Design review of a minibinder against TssJ

The target was the type VI secretion system lipoprotein TssJ from Zooshikellaceae.

Target sequence: MNKWLARWQYNLLFGLLCCVAIMTTGCFKSETKLDLAVEVAPDANPDHSGRPSPVVVKLYELTSPVVFENADFFALYSDPVKVLGASLLGQEEHEFVPGTKSELNLLLNPSTQFVAFLAAYRDIENANWRLVVKVEPLSSNELGLRINRLSLSKQ

Starting binder: MTIAEKLVEKFEKFARKEDPELADKGVDRYNELRDKARNGEELDVDEAQEELDELMKNASPEFKLLMGSAFDHLFWDYEEYKAQQ

Computed backbone of the complex, before any changes:
Amino acid sequence: MNKWLARWQYNLLFGLLCCVAIMTTGCFKSETKLDLAVEVAPDANPDHSGRPSPVVVKLYELTSPVVFENADFFALYSDPVKVLGASLLGQEEHEFVPGTKSELNLLLNPSTQFVAFLAAYRDIENANWRLVVKVEPLSSNELGLRINRLSLSKQ
Amino acid sequence: MTIAEKLVEKFEKFARKEDPELADKGVDRYNELRDKARNGEELDVDEAQEELDELMKNASPEFKLLMGSAFDHLFWDYEEYKAQQ
């Protein structure tokens, strides 16, 4: 008689523990992620002799693209905090080698709405060195970046 | 003001914060080569590039980039001037 009551109580306790475990494991956490595939042209970033060079690329996390799209290269490169102000949520720097492919899995600030790329080309006067891409906050984002000879492009 | 001169001016502010002695050496060499070019002297661009590479070999990627770009623009300007002679 007590064996049947104990089994029913055990099943209830086990069921309650499973429900609590499901609730605690179901604590959903939305992150802003960027899966970035980078492809670098074999002829990227030529020096004065035409030799390809490693490319330094700065990534800025932004709430608005406007200041970045209109700012001077050297101001953005040297003092992004001053230039971008409150729109700048994060920054990082990567060096890429001509003729290579890379994959980066980045965790962005949850409020980031744009990712801005600045490529420090040696021939800065003739390069198309900036690219801005909208990202969806609190989601996984996928992006292909191509570093061409003298330009950045979205793939 | 040339692109090379703009690069040196802006780079000097950055470089003096990071490594003022190395910045002085780089700027002094830049000015020497610029003055030779302005005086009509022939530059050995390959030798100058090798000197810069050795001088900067232990510098940060940012330092190498900015100083290297200044020299690249100096050499592009020099080669353009020679082509017009």

All structures and binding outcomes here were estimated by computation, and none was measured.

Mutant 1. Under Q49R, S69R and E79K, predicted binding was severely impaired. Q49, on binder helix 3, had hydrogen-bonded to target H48, while S69 and E79 on helix 4 had only grazed the target. No reliable pose emerged. Added positive charge near target R51 and R122 may have been unfavorable, but no mutation was tested alone. The starting design remained the current lead.

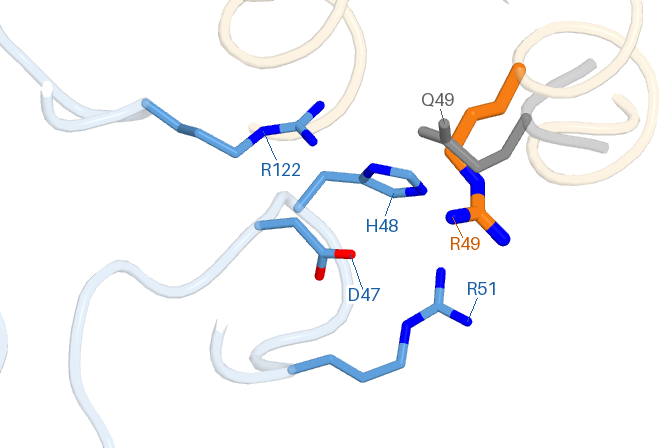
Q49R beside target D47, H48, R51 and R122, with the old side chain gray, the new one orange and target residues blue. Throughout, dashed lines are the polar contacts of just the one model drawn; the text goes by what most predictions agree on, which may be fewer bonds.

Mutant 2. Following K10R, K13E and D46E, the modelled complex was more stable. On binder helix 1, K10 had rested against target F74, whereas R10 hydrogen-bonded to target S78. Positions 13 and 46 made no lasting contact before or after, but binder D53 gained a salt bridge to target R51. The new polar contacts plausibly helped, and all three mutations were carried forward.

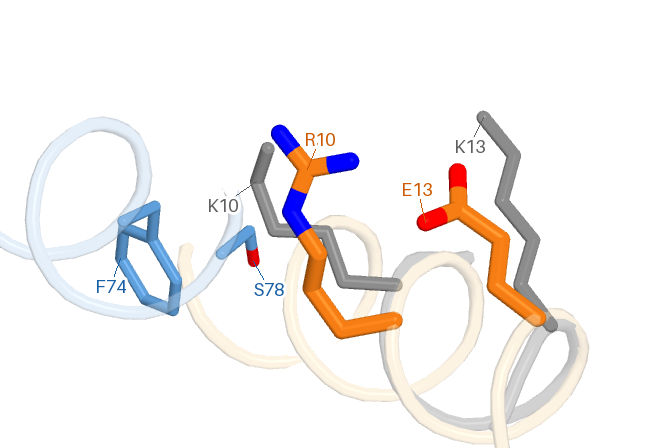
K10R and K13E with target F74 and S78, the old binder overlaid on the new pose.

Mutant 3. K6R was likely neutral for binding, relative to the current lead. The arginine, on helix 1, kept the lysine's contact with target F74 and added a salt bridge to the target's D72. Binder I3 lost touch with F74, perhaps offsetting that gain. K6 was retained.

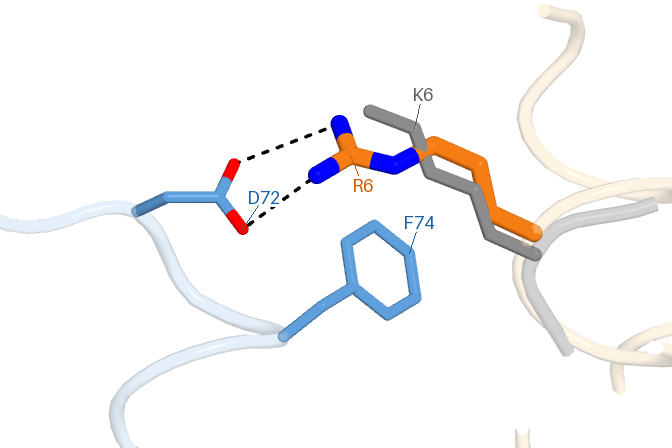
K6R with target D72 and F74.

Mutant 4. Predicted binding under I3T was improved. Near the start of helix 1, isoleucine had lain against target F74, I124 and E125. Threonine hydrogen-bonded to E125, and binder H73 also came into contact with that residue. A hydroxyl probably suited the carboxylate better than a purely nonpolar group did. This mutant became the current lead.

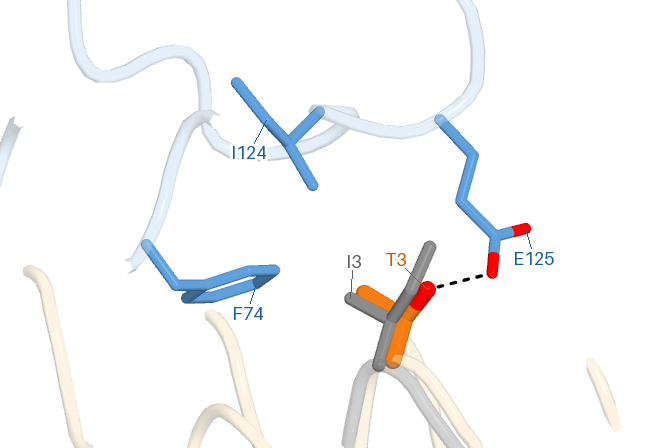
I3T with target F74, I124 and E125.

Mutant 5. Following L65I, S69H, D72E and F75L, all on helix 4, the predicted complex was far less stable. Binder L65 had covered target V56, Y77 and A120, S69 had brushed R122, and F75 had leaned on H48. Binder D72 had hydrogen-bonded to the H48 backbone and formed a salt bridge with R122. A longer acid might have upset that geometry, but without a dependable pose the cause stayed open. The mutant was dropped.

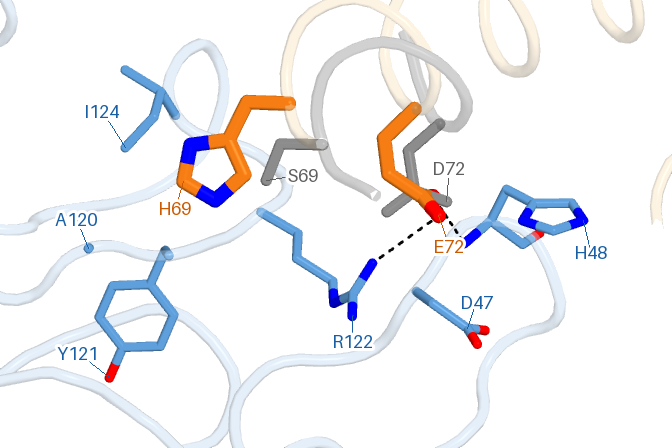
D72E and S69H near target D47, H48, Y121 and R122.

Mutant 6. T3S, L7F and L65F together were likely very detrimental to binding. They altered the binder's hydrogen-bond partner for target E125 and enlarged the leucines facing target F74 and Y77. The mutant could not be placed with confidence, so contacts offered no explanation and no single mutation could be blamed. The current lead stood.

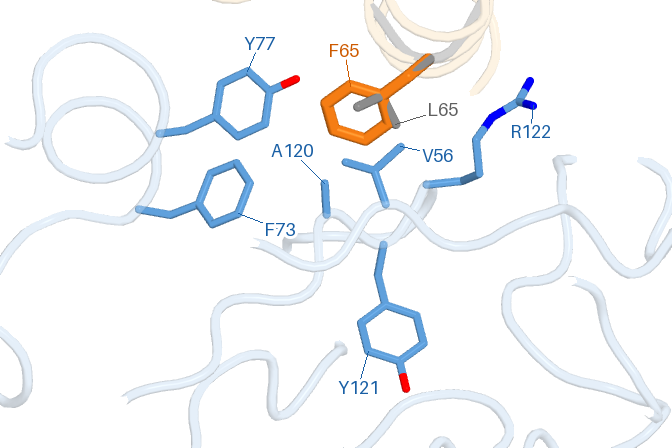
L65F near target F73, Y77 and A120, the mutant overlaid on the earlier pose.

Mutant 7. Under L7V, V45A, D53W and D72N, computed binding was greatly impaired, and no trustworthy pose was found. The mutations shrank the binder side chains near target F74 and H48 and removed the acids paired with target R51 and R122. Losing those charges was a plausible but unproven cause. None was kept.

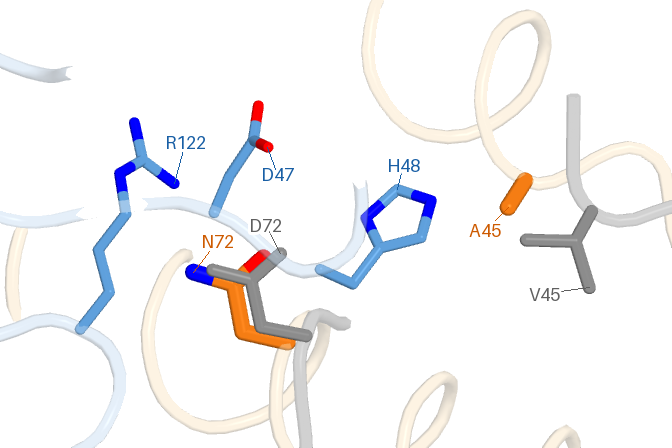
D72N and V45A near target D47, H48 and R122.

Mutant 8. Following L7F alone, the modelled complex was far more stable. The leucine on helix 1 had reached only target F74, while phenylalanine spanned F74 and I124. The larger ring probably filled this hydrophobic patch more completely, outweighing the lost contact between binder H73 and target D123. L7F by itself therefore did not explain mutant 6, and it joined the current lead.

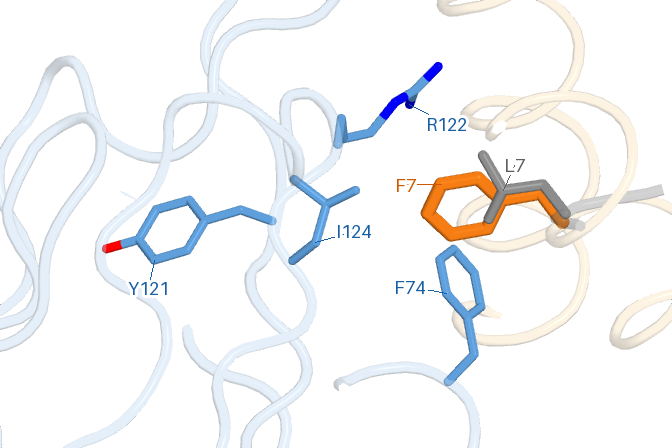
L7F with target F74, Y121, R122 and I124.

Mutant 9. K6W, Q49R, K64R and L65V were likely detrimental to binding as a set. Binder W6 spread across target F73, F74 and Y77, and R49 and R64 formed salt bridges with target D47 and E95, respectively. However, R49 also sat near the positive target residues R51 and R122, and V65 kept V56 while losing Y77 and A120. Charge repulsion and poorer filling may have outweighed the gains. The mutant was set aside.

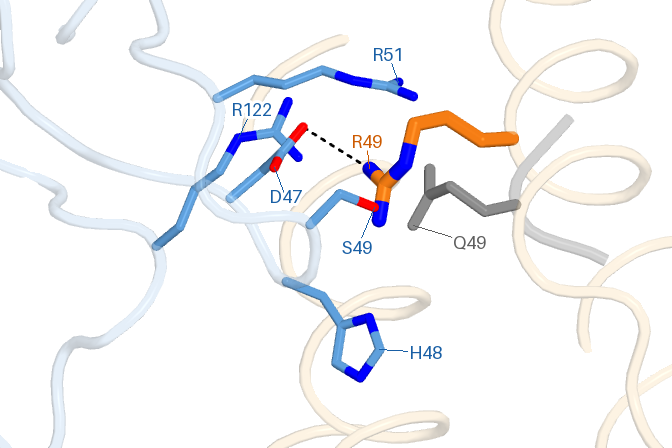
Q49R among target D47, H48, R51 and R122.

Mutant 10. Predicted binding under F7M, P61K, D72Y and H73K was severely impaired, with no credible pose. The binder gave up its ring against target F74 and I124, its proline against E95, its acid at R122 and the histidine that hydrogen-bonded to the R122 backbone. Any of these losses could have mattered. The current lead was unchanged.

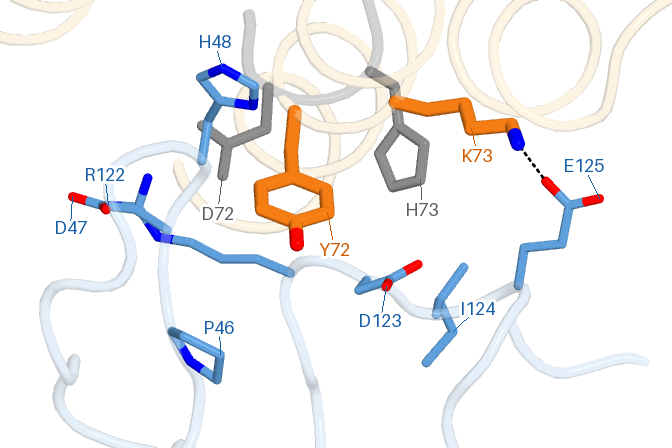
D72Y and H73K near target H48, R122, D123 and E125.

Mutant 11. Following D53E, the predicted complex was far less stable. The aspartate on helix 3 had paired with target R51, but glutamate found no steady partner. The pose shifted, and binder R10 no longer lay against target S78. These contact changes did not readily explain so large an effect from one extra methylene. D53 stayed.

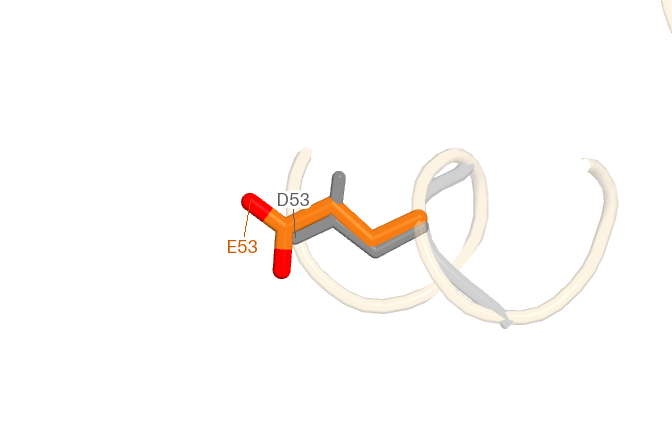
D53E, the old binder overlaid on the new pose, with no target residue close enough to draw.

Mutant 12. L65Y was likely very detrimental to binding. The leucine on helix 4 had nestled among target V56, Y77 and A120, and the tyrosine mutant had no reliable placement. Burying a hydroxyl in this largely nonpolar site may have been costly, although no contacts were available to confirm it. The mutation was discarded.

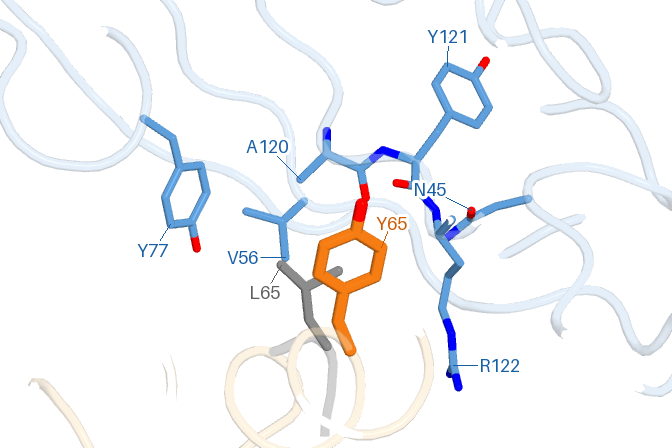
L65Y near target V56, Y77 and A120, the mutant overlaid on the earlier pose.

Mutant 13. Under T3Y, D72Y, H73L and W76L, modelled binding was greatly impaired and the pose was uncertain. The mutations replaced binder side chains that had bonded to target E125, H48 and R122, along with the tryptophan lying across D47, H48, R122 and D123. Stripping so much from these loops probably mattered, though individual effects could not be separated. Nothing was carried forward.

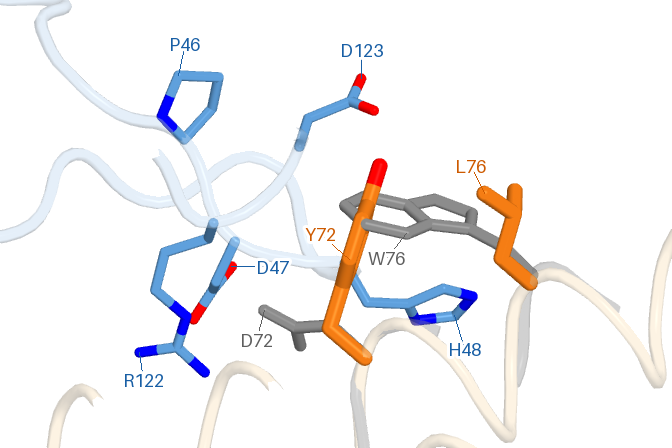
D72Y and W76L near target D47, H48, R122 and D123, the mutant overlaid on the earlier pose.

Mutant 14. Following L65E, the computed complex was less stable. Glutamate still touched target V56 and A120 but lost Y77, while binder F7 gained contact with target F73. A carboxylate was presumably a poor match for these nonpolar neighbors. The current lead kept its leucine.

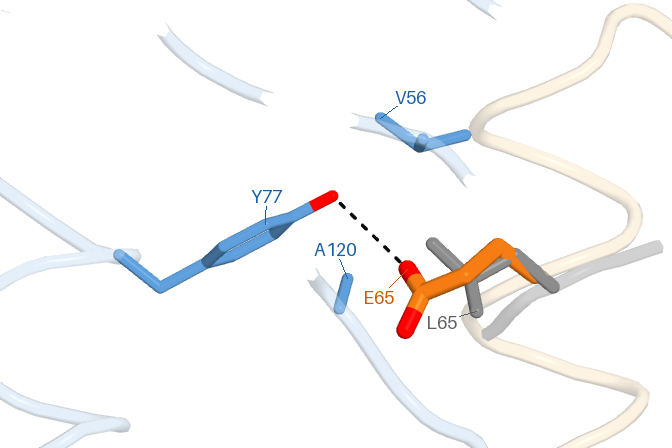
L65E with target V56, Y77 and A120.

Mutant 15. R10I, F14K, S69A and E79N were together likely beneficial for binding. Binder I10 traded the hydrogen bond to target S78 for close contact with F74, Y77 and S78. Unlike F14, binder K14 reached target Y77, though near the like-charged K58. A69 settled against target R122, while N79 lost the glutamate's hydrogen bond to H48. Elsewhere, binder E62 gained a salt bridge to target K58 and D53 lost its own to R51. Better coverage of the target's aromatic helix may have driven the gain, and all four mutations entered the current lead.

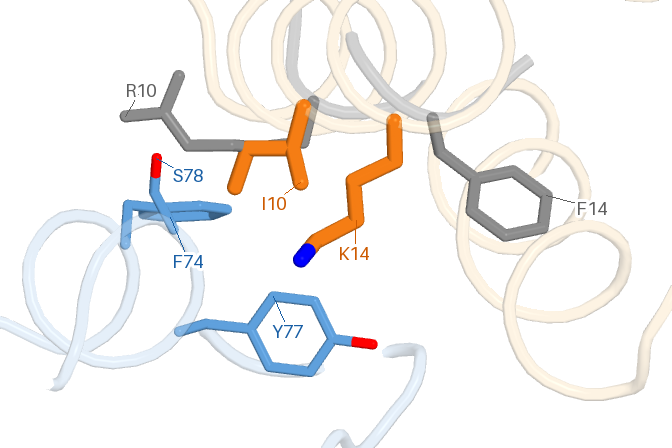
R10I and F14K with target F74, Y77 and S78.

Mutant 16. Predicted binding under K64R was preserved. The lysine on helix 4 had made no lasting contact, and arginine only skimmed target E95, apparently too little to matter. K64 was retained.

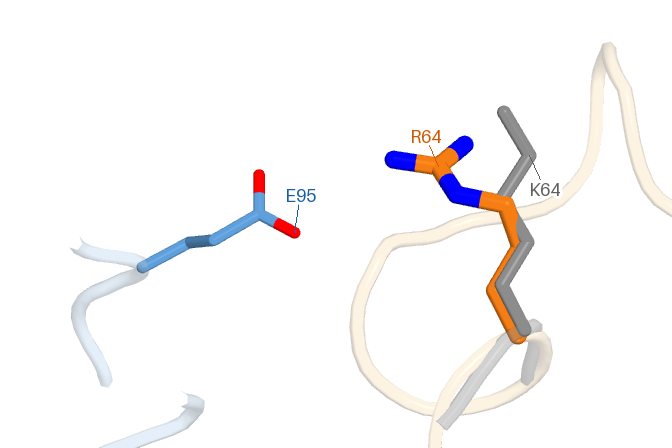
K64R with target E95.

Mutant 17. Following E62D, L65F and N79E on helix 4, the modelled complex was more stable. Binder D62 kept the salt bridge to target K58 and the hydrogen bond to Y77, still near the acidic E93. Where L65 had touched target V56 and A120, F65 contacted F73, Y77, A120, Y121 and R122. The restored E79 hydrogen-bonded to target H48 again, and binder K14 moved from Y77 to the S78 backbone. Broader aromatic packing plausibly contributed, but L65F was not isolated and had also appeared in mutant 6, so its value may have depended on context. This became the current lead.

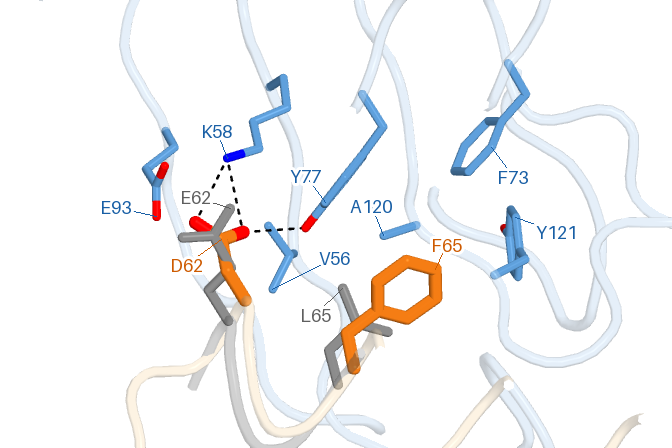
L65F and E62D with target K58, F73, Y77, E93 and A120.

Mutant 18. H73D was likely neutral for binding. On helix 4, aspartate lost the histidine's hydrogen bond to the target R122 backbone and brought like charge near E125. Binder V45, Q49 and D72 made new contacts with target H48 as E79 let go of it, which may have compensated. H73 was kept.

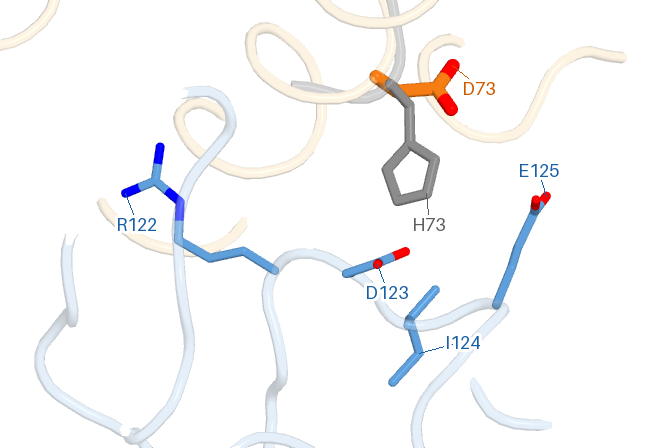
H73D with target R122, D123, I124 and E125.

The best design overall was mutant 17, which had a confidently modelled interface and was predicted to bind far better than the starting binder.

Final binder: MTTAEKFVEIFEEKARKEDPELADKGVDRYNELRDKARNGEELDVEEAQEELDELMKNASPDFKFLMGAAFDHLFWDYEEYKAQQ

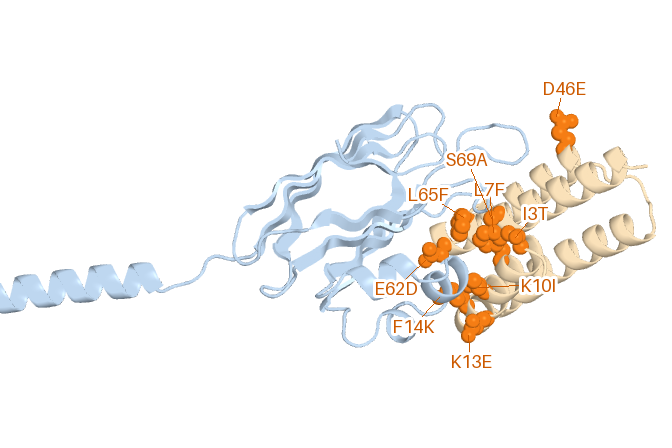
The final complex, with the target pale blue, the binder pale orange and side chains that differ from the start as orange spheres.

The predictions favored hydrophobic coverage of target F73, F74, Y77, A120 and I124, bordered by polar contacts. The clearest single gains came from phenylalanine at binder position 7 and threonine at position 3, facing target E125. Isoleucine at 10 and phenylalanine at 65 extended the coverage, though both were supported only in combination. The final design also held target K58 and Y77 through an acid at 62, and the H48 and R122 loops through binder D72, F75, W76 and E79. Every mutant that replaced binder D72 was predicted to bind far worse, although each carried other mutations. Binder positions 6, 64 and 73 tolerated the single substitutions tried.

The predictions argued against tyrosine or glutamate at binder position 65 and against lengthening D53. More tentatively, they disfavored smaller or β-branched residues at 65 and arginine at 49, near target R51 and R122. New salt bridges did not reliably improve predicted binding.